# Designing a minibinder for tubulin-specific chaperone A

The target is tubulin-specific chaperone A from Coemansia.

Target sequence: MASKTAWSPEALKRSLKIKASAVKRLVKDKAVYMTELKEQQQRIENMRAQQGVHEADIRKQNEVLEETLQMIPHIERRIKDSTKDLENLLLTVKVELGSSQEFADAKAAIQEAKNALPEDTTAAEAEDDAATADVVA

Starting binder: LEELYKELKDLEEYYKESEGDIAEIEAMLYEVAKQGSSEGDQEIYEFLSAEKEYAIKMLKMIVQLRNLVENAIERAKAKAANQ

Computed backbone of the complex, before any changes:
């Protein structure tokens, strides 16, 4: 935190841009994988309803479905970690850069990230406490 | 069949966007390495390096997804040819 006060405004703006872009890419990644998950589930249902579909083909589809399911929590964890890192950077630079476009863009990226996560995932795997998420962060 | 082609097109677009993101990350890594080893440069270098590793992992998964859709398209085309 304190070490960043020695950075130039341009270096801080560069860090904001880079980290905001990373958050936005992660949000897009999750959206793509969520859509693909639905497509995979539908395809498997269609394959099971059809005659003559080879079991090996269904098994391969299920294997990739399981990989897709595992990727989603991985992406969510990276979103949480990257969003926290960006929030900390915003607090550090608020006085110096709070009116900058880079600051505003970073805030927007954080909001996109929060909209993309279930309410509890920003609380780091405390999913059992979903009922209290809107009271405590 | 039309739904499968749309899914393939969407995955191909995502693949190209991901390749572009990796190229952009690599260009930024090059520029940061040229500028030196200040504490700020080192922190950003490490961040970008981790982003690159993640992006490569995602790209490999996209290839798997695309292969499955291509196989489903080939199955659908073979079935249509047999009716």
């Amino acid at each position: 935190m304190a070490s960043k006060t020695a950075w130039s405004p341009e270096a801080l703006k560069r860090s904001l841009k880079i980290k905001a872009s990373a958050v936005k890419r992660l949000v897009k990644d999750k959206a793509v994988y969520m859509t693909e998950l639905k497509e995979q589930q539908q395809r498997i249902e269609n394959m099971r309803a059809q005659q003559g579909v080879h079991e090996a083909d269904i098994r391969k589809q299920n294997e990739v479905l399981e990989e897709t399911l595992q990727m989603i929590p991985h992406i969510e964890r990276r979103i949480k970690d990257s969003t926290k890192d960006l929030e900390n950077l915003l607090l550090t630079v608020k006085v110096e850069l709070g009116s900058s476009q880079e600051f505003a863009d970073a805030k927007a990226a954080i909001q996109e990230a929060k909209n993309a996560l279930p309410e509890d995932t920003t609380a780091a795997e405390a999913e059992d406490d979903a009922a209290t998420a809107d009271v405590v962060a | 069949l039309e739904e499968l082609y749309k899914e393939l097109k969407d995955l191909e677009e995502y693949y190209k966007e991901s390749e572009g993101d990796i190229a952009e990350i690599e260009a930024m890594l090059y520029e940061v390495a040229k500028q030196g080893s200040s504490e700020g440069d080192q922190e950003i270098y490490e961040f970008l390096s981790a982003e690159k590793e993640y992006a490569i992992k995602m790209l490999k998964m996209i290839v798997q997804l695309r292969n499955l859709v291509e196989n489903a398209i080939e199955r659908a085309k073979a079935k249509a040819a047999n009716q």

All structures and changes in binding described here come from computation, not from measurement.

## Variant 1

Problem. How does the starting binder fare with asparagine in place of Glu7, tryptophan in place of Phe47 and arginine in place of Leu65?

Solution. The edits are predicted to destabilize the complex, so the starting binder remains the best design so far. Asn7, on the first helix, trades a salt bridge with the target's Arg43 for hydrogen bonds. On the second helix, Trp47 loses the target's Ile18, and Arg65 gives up Tyr33 while hydrogen bonding to Thr68. The new polar contacts may not repay the lost hydrophobic ones.

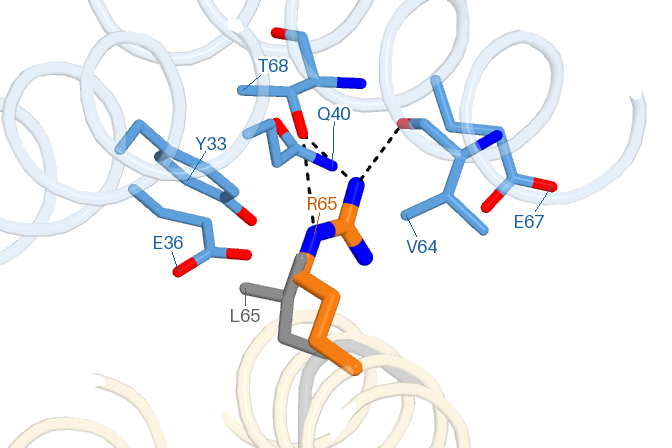
Arginine (orange) in place of the binder's Leu65 (gray), with target residues in blue, including Tyr33, Glu36, Val64 and Thr68. These views use one predicted model apiece and draw its polar contacts as dashes; the text goes by what most predictions agree on, which may be fewer bonds.

## Variant 2

Problem. What follows from tyrosine in place of Leu11 and tryptophan in place of Met58?

Solution. The modelled interface deteriorates sharply, and both edits are dropped. Tyr11 gains a hydrogen bond to the target's Glu36. Trp58 gains one to Asp29 but loses the methionine's contacts with the target's Met71 and Ile75. A rigid ring may fit this hydrophobic patch less well than a flexible chain.

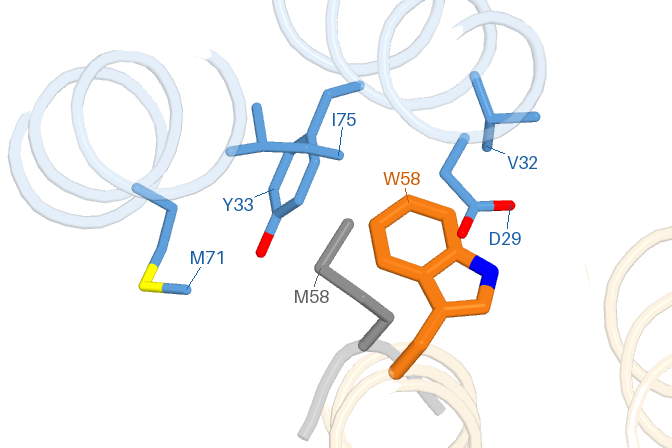
Tryptophan in place of Met58, beside the target's Asp29, Tyr33, Met71 and Ile75.

## Variant 3

Problem. What is the effect of alanine in place of Glu7, valine in place of Lys57 and histidine in place of Gln64?

Solution. The predicted effect is strongly negative, and nothing is kept. Binder positions 57 and 64 have little contact before or after. Ala7 cannot form the salt bridge to the target's Arg43, and bridges to its Arg14 and Lys19 also disappear. These losses probably outweigh any relief of repulsion from the target's Glu36 and Glu39.

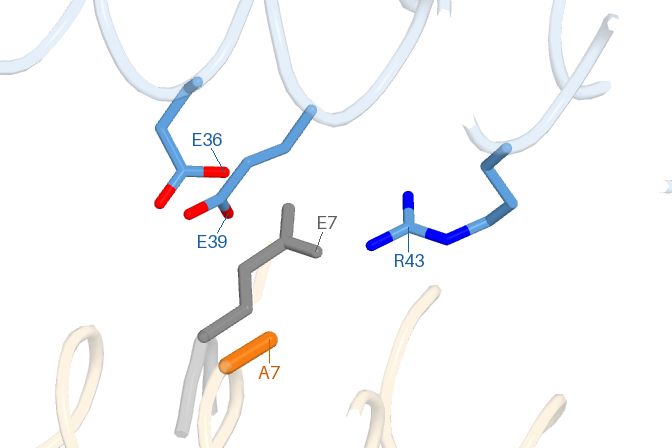
Alanine in place of Glu7, beside the target's Glu36, Glu39 and Arg43.

## Variant 4

Problem. How does the complex respond to glutamate in place of Leu48 and lysine in place of Glu51?

Solution. The pair is heavily disfavored by the calculation and is discarded. The binder can no longer be placed reliably. Leu48 had rested against the target's Ile18, and Glu51 had paired with its Arg78. A charge against a hydrophobic side chain and a lysine facing an arginine are both plausible causes.

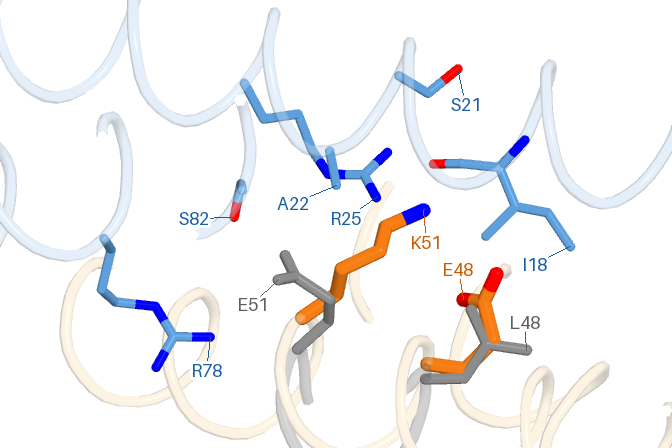
Glutamate in place of Leu48 and lysine in place of Glu51, overlaid on the earlier pose near the target's Ile18, Ala22 and Arg78.

## Variant 5

Problem. What happens with phenylalanine in place of Tyr14, serine in place of Glu51 and isoleucine in place of Lys79?

Solution. This variant is expected to reduce affinity and is set aside. Without a hydroxyl, Phe14 cannot hydrogen bond to the target's Asp29. Ser51 loses the salt bridge to Arg78 and hardly reaches the target's Ala22, perhaps leaving that spot underfilled. Binder position 79 stays peripheral.

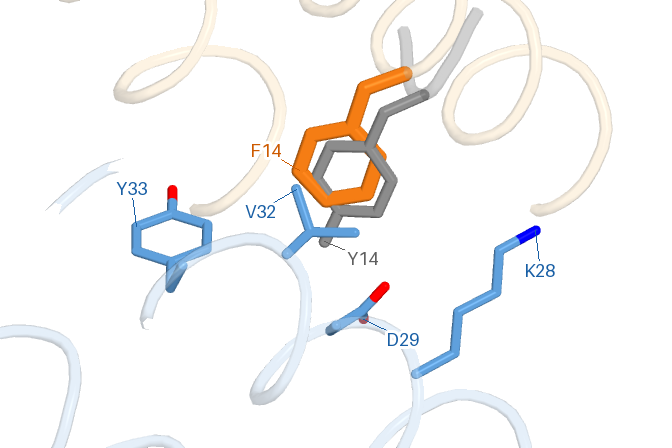
Phenylalanine in place of Tyr14, beside the target's Lys28, Asp29, Val32 and Tyr33.

## Variant 6

Problem. What comes of leucine in place of Ile25 and proline in place of Glu51?

Solution. The edits are predicted to destabilize the complex severely, and neither is retained. No dependable binding arrangement emerges. The binder's Ile25 had only grazed the target, so proline is the likelier cause: it removes the salt bridge to the target's Arg78 and breaks backbone hydrogen bonding in mid-helix.

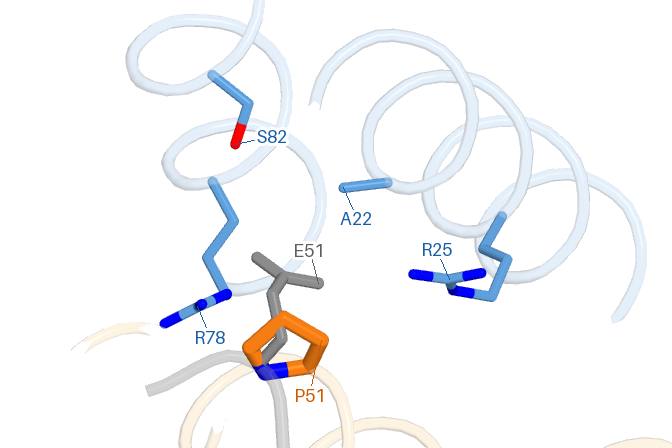
Proline in place of Glu51, overlaid on the earlier pose near the target's Ala22, Arg25 and Arg78.

## Variant 7

Problem. How does the binder do with glutamine in place of Glu39, leucine in place of Met61 and methionine in place of Leu68?

Solution. The modelled interface deteriorates, so the edits are dropped. Leu61 keeps the target's Tyr33 but loses Glu67 and Thr68, while Met68 keeps the target's Gln61 but loses Lys60 and Val64. Binder position 39 contributes little either way. Thinner packing along the second helix is a likely explanation.

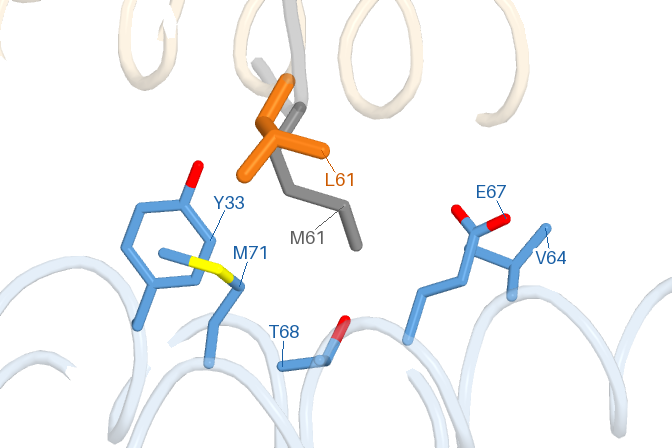
Leucine in place of Met61, beside the target's Tyr33, Glu67 and Thr68.

## Variant 8

Problem. What results from threonine in place of both Glu39 and Leu48?

Solution. Affinity is expected to fall steeply, and the variant is discarded. The binder's position becomes uncertain. Its Glu39 had scarcely met the target, whereas Leu48 lay against the target's Ile18. Both replacements of Leu48 have accompanied this uncertainty, which suggests a need for hydrophobic bulk there, though neither was tested alone.

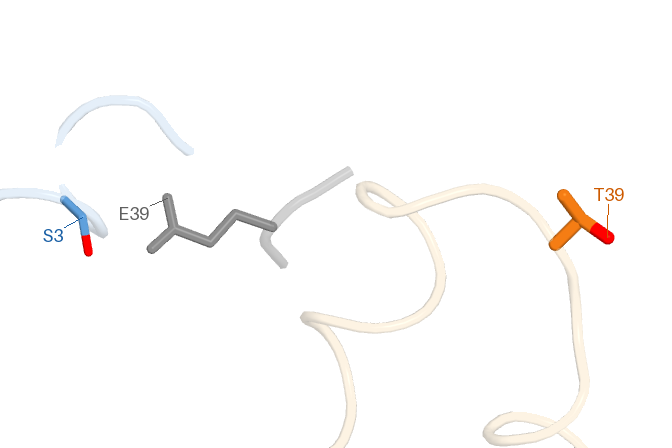
Threonine in place of Glu39, overlaid on the earlier pose near the target's Ser3.

## Variant 9

Problem. What is the outcome with arginine in place of Leu11 and aspartate in place of Ala50?

Solution. The predicted effect is negative, and neither edit is kept. Both original residues only brushed the target. Arg11 now forms salt bridges with the target's Glu36 and Glu39, and Asp50 with its Arg78, while the binder's Tyr14 loses some contact with the target's Asp29. These mostly attractive changes do not explain the result.

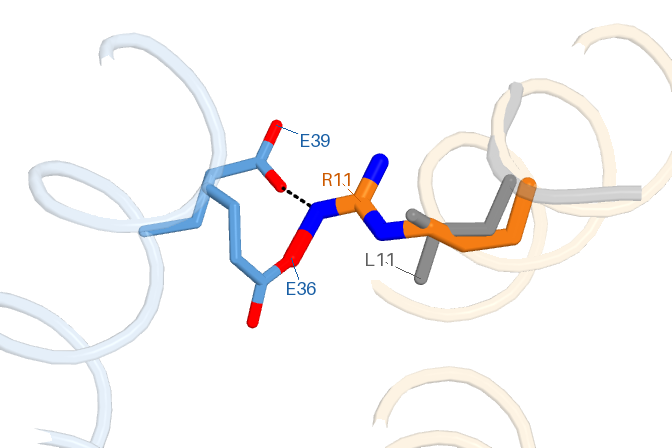
Arginine in place of Leu11, beside the target's Glu36 and Glu39.

## Variant 10

Problem. What do isoleucine in place of Leu11, tyrosine in place of Met61 and proline in place of Arg75 do together?

Solution. They are disfavored by the calculation and are dropped. Tyr61 preserves the methionine's contacts and adds hydrogen bonds to the target's Gln40 and Thr68. Ile11 and Pro75 make no lasting contact, and the binder's Met58 and Phe-free stretch around Leu65 lose the target's Met71 and Tyr33, respectively. Proline may disturb the second helix, masking any benefit from tyrosine.

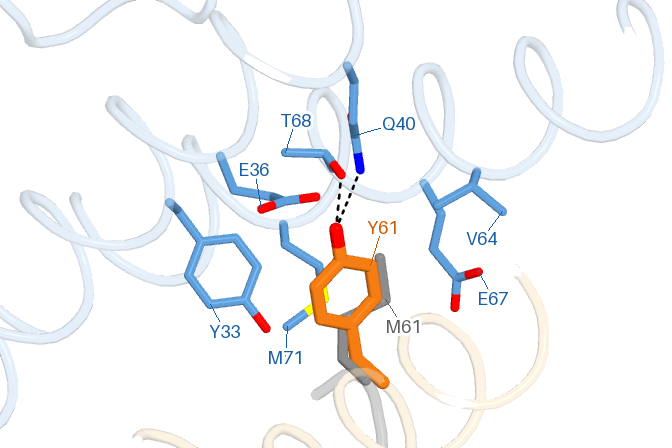
Tyrosine in place of Met61, beside the target's Tyr33, Gln40, Glu67 and Thr68.

## Variant 11

Problem. What changes with arginine in place of Lys57 and phenylalanine in place of Met61?

Solution. Predicted affinity is about the same, and the starting binder stays. Binder position 57 remains out of contact. Phe61 retains the target's Tyr33, Glu67 and Thr68 and also reaches Val64 and Met71. A ring seems acceptable here, although its broader contact brings no evident gain.

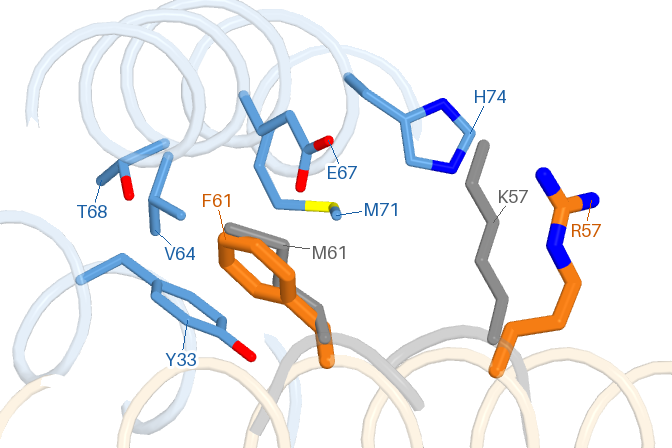
Arginine in place of Lys57 and phenylalanine in place of Met61, near the target's Tyr33, Val64, Thr68 and Met71.

## Variant 12

Problem. How does the design fare with phenylalanine in place of Tyr14 and lysine in place of Phe47?

Solution. The modelled interface deteriorates greatly, and the pair is discarded. Phe14 again lacks the hydrogen bond to the target's Asp29. Lys47 abandons the target's Ile18, Lys19 and Ala22 for a salt bridge with Asp85. Phe14 appeared earlier with a milder loss, so uncovering this largely nonpolar patch is probably the greater cost.

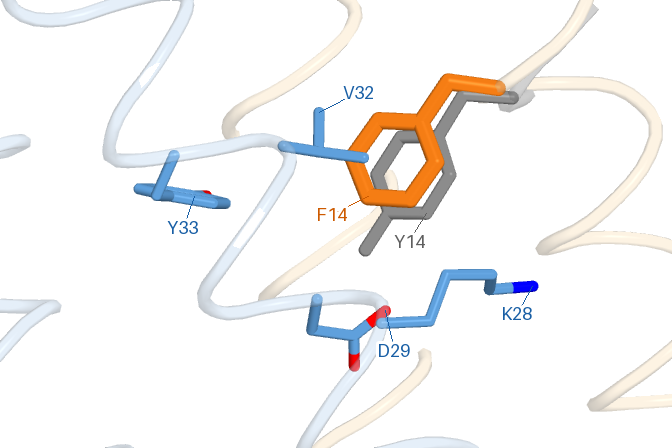
Phenylalanine in place of Tyr14, near the target's Lys28, Asp29, Val32 and Tyr33.

## Variant 13

Problem. What follows from leucine in place of Val32, asparagine in place of Ala50 and phenylalanine in place of Leu65?

Solution. The edits are predicted to stabilize the complex, and all three carry forward in the new best design so far. Phe65 keeps the target's Tyr33 and Glu36 and extends to Val64 and Thr68. Asn50 hydrogen bonds to the target's Arg78, which alanine hardly reached, while Leu32 stays marginal. Wider packing and the new bonds may both help, despite lost hydrogen bonds from the binder's Gln35 and Tyr54.

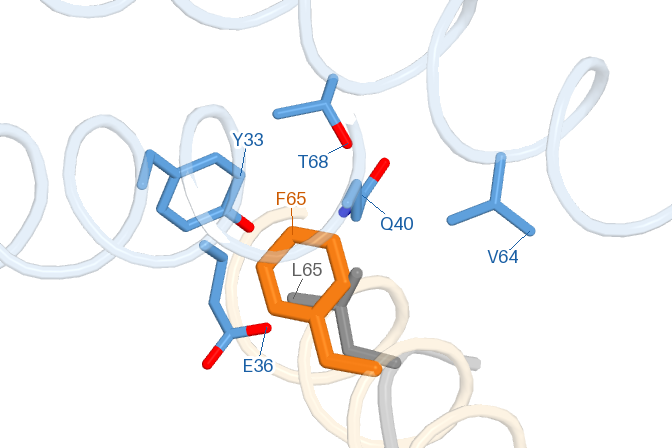
Phenylalanine in place of Leu65, beside the target's Tyr33, Glu36, Val64 and Thr68.

## Variant 14

Problem. How does the best design so far respond to arginine in place of Tyr14, methionine in place of Leu32 and leucine in place of Met61?

Solution. The variant is expected to reduce affinity and is dropped. Arg14 keeps the target's Val32 but loses Lys28 and Asp29, and its charge may be unwelcome near that lysine. Leu61 exchanges the target's Glu67 for Met71, and Met32 makes no steady contact. The edits' separate effects are unresolved.

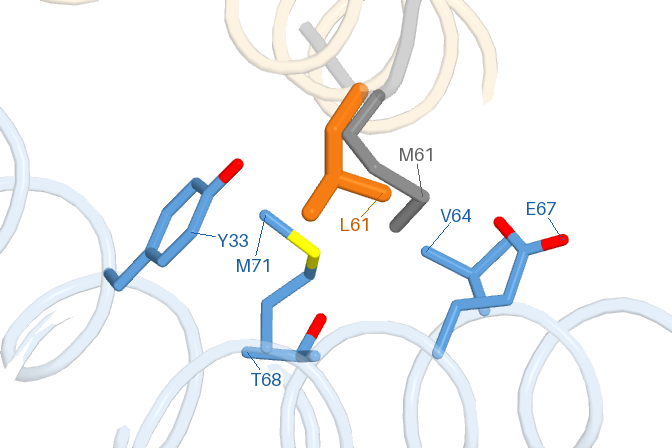
Leucine in place of Met61, near the target's Tyr33, Glu67 and Met71.

## Variant 15

Problem. What happens with leucine in place of Met28, aspartate in place of Asn50 and threonine in place of Leu68?

Solution. The predicted effect is roughly neutral, and the edits are not adopted. Each replacement keeps its partners on the target: Ile18 for Leu28, Arg78 for Asp50, and Gln61 and Val64 for Thr68. Asp50 now makes a salt bridge, apparently without net advantage, perhaps because charged groups are costly to remove from water.

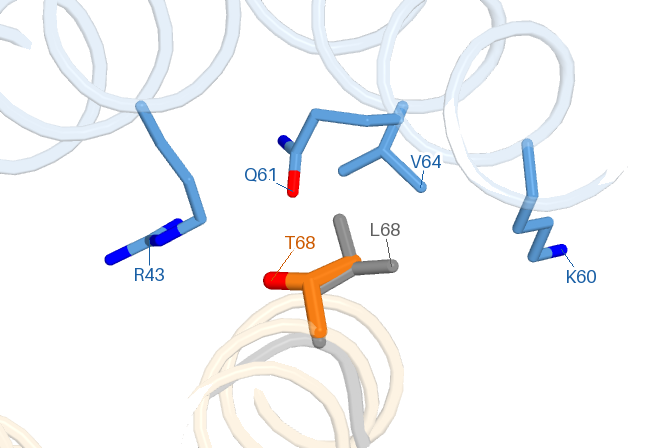
Threonine in place of Leu68, beside the target's Lys60, Gln61 and Val64.

## Variant 16

Problem. What is the effect of leucine in place of Glu51, phenylalanine in place of Tyr54 and alanine in place of Arg75?

Solution. The modelled interface is about as good as before, so the best design so far stands. Leu51 loses the salt bridge to the target's Arg78 but lies against Ala22 and Leu26. Phe54 spreads from the target's Arg78 to Leu26, Met71, His74 and Ile75, while Ala75 gives up only faint contacts. Added hydrophobic packing may offset the missing charge pair.

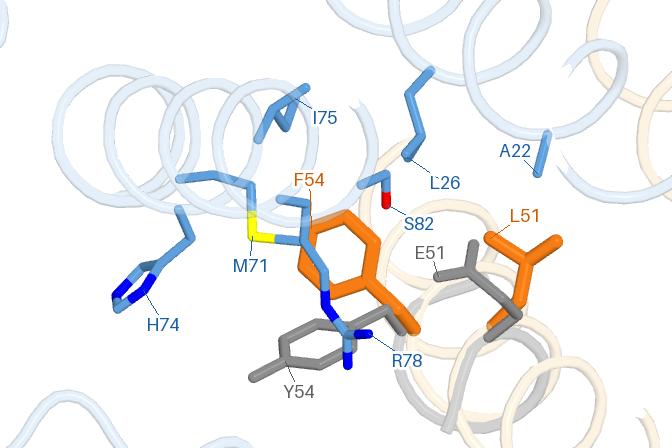
Leucine in place of Glu51 and phenylalanine in place of Tyr54, near the target's Ala22, Leu26, Ile75 and Arg78.

## Variant 17

Problem. What comes of leucine in place of Glu17 and alanine in place of Asp41?

Solution. The pair is strongly disfavored by the calculation and is discarded. No trustworthy placement of the binder remains. Glu17 had formed a salt bridge with the target's Lys28, and Asp41 with its Arg14. Either or both may help hold the binder in register.

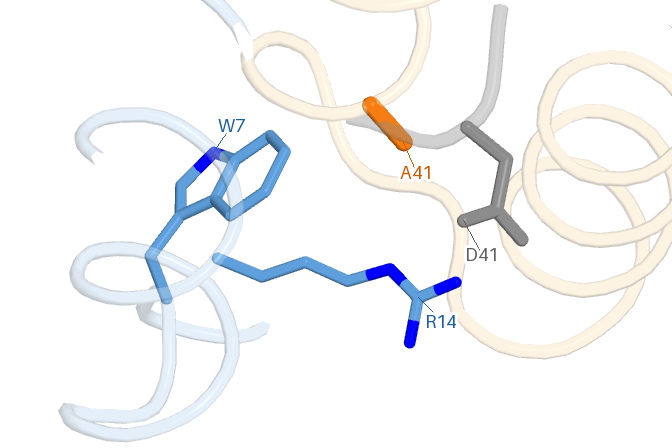
Alanine in place of Asp41, beside the target's Trp7 and Arg14.

## Variant 18

Problem. What results from serine in place of Tyr14 and tryptophan in place of Tyr54?

Solution. The edits are expected to enhance affinity, and both are kept. Tyr54 had leaned only on the target's Arg78; Trp54 also covers Leu26, Met71 and Ile75, and hydrogen bonds to Asp29. Ser14 gives up that same aspartate and most other contact, while the binder's Met58 and Phe65 now reach the target's Val32. Tryptophan plausibly combines hydrophobic coverage with a well-placed hydrogen bond donor, though serine may contribute by making room.

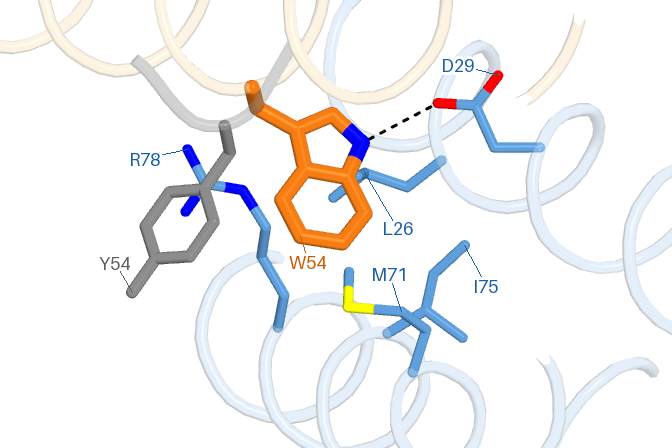
Tryptophan in place of Tyr54, beside the target's Leu26, Asp29, Met71, Ile75 and Arg78.

## What the predictions favor

Variant 18 is the best design overall, with a confidently modelled interface. It differs from the start by Ser14, Leu32, Asn50, Trp54 and Phe65.

Final binder: LEELYKELKDLEESYKESEGDIAEIEAMLYELAKQGSSEGDQEIYEFLSNEKEWAIKMLKMIVQFRNLVENAIERAKAKAANQ

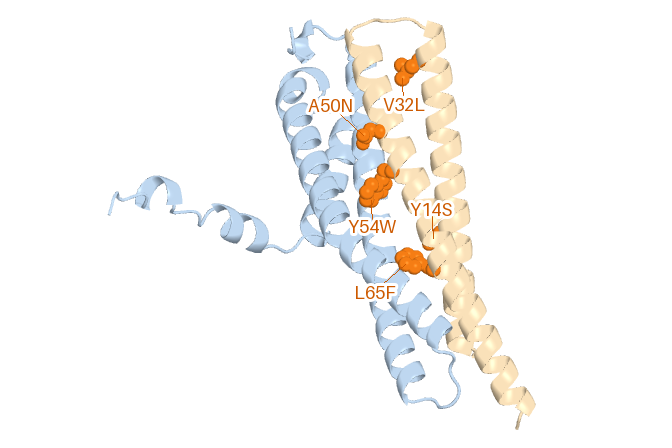
The final complex, with the target pale blue, the binder pale orange and side chains that differ from the start as orange spheres.

Because edits came in groups, preferences at single positions are inferences. The predictions favor a hydrophobic stripe on the binder's second helix. Phe47 and Leu48 cover the target's Ile18, and Trp54 spans its Leu26, Met71 and Ile75 while bonding to Asp29. Met58, methionine or phenylalanine at position 61, and Phe65 surround the target's Tyr33.

They also favor acidic binder residues opposite the target's basic ones: Glu7 with Arg43, Glu17 with Lys28, Asp41 with Arg14, and Glu43 with Lys4 and Lys19. Near the target's Arg78, binder position 50 accepts asparagine or aspartate, and position 51 glutamate or possibly leucine. Position 14 can be small, at least alongside Trp54.

The calculations argue against charged or small polar side chains in the hydrophobic stripe, tryptophan at binder positions 47 and 58, proline within helices, and removal of the acidic anchors. Extra salt bridges or hydrogen bonds do not by themselves ensure higher predicted affinity.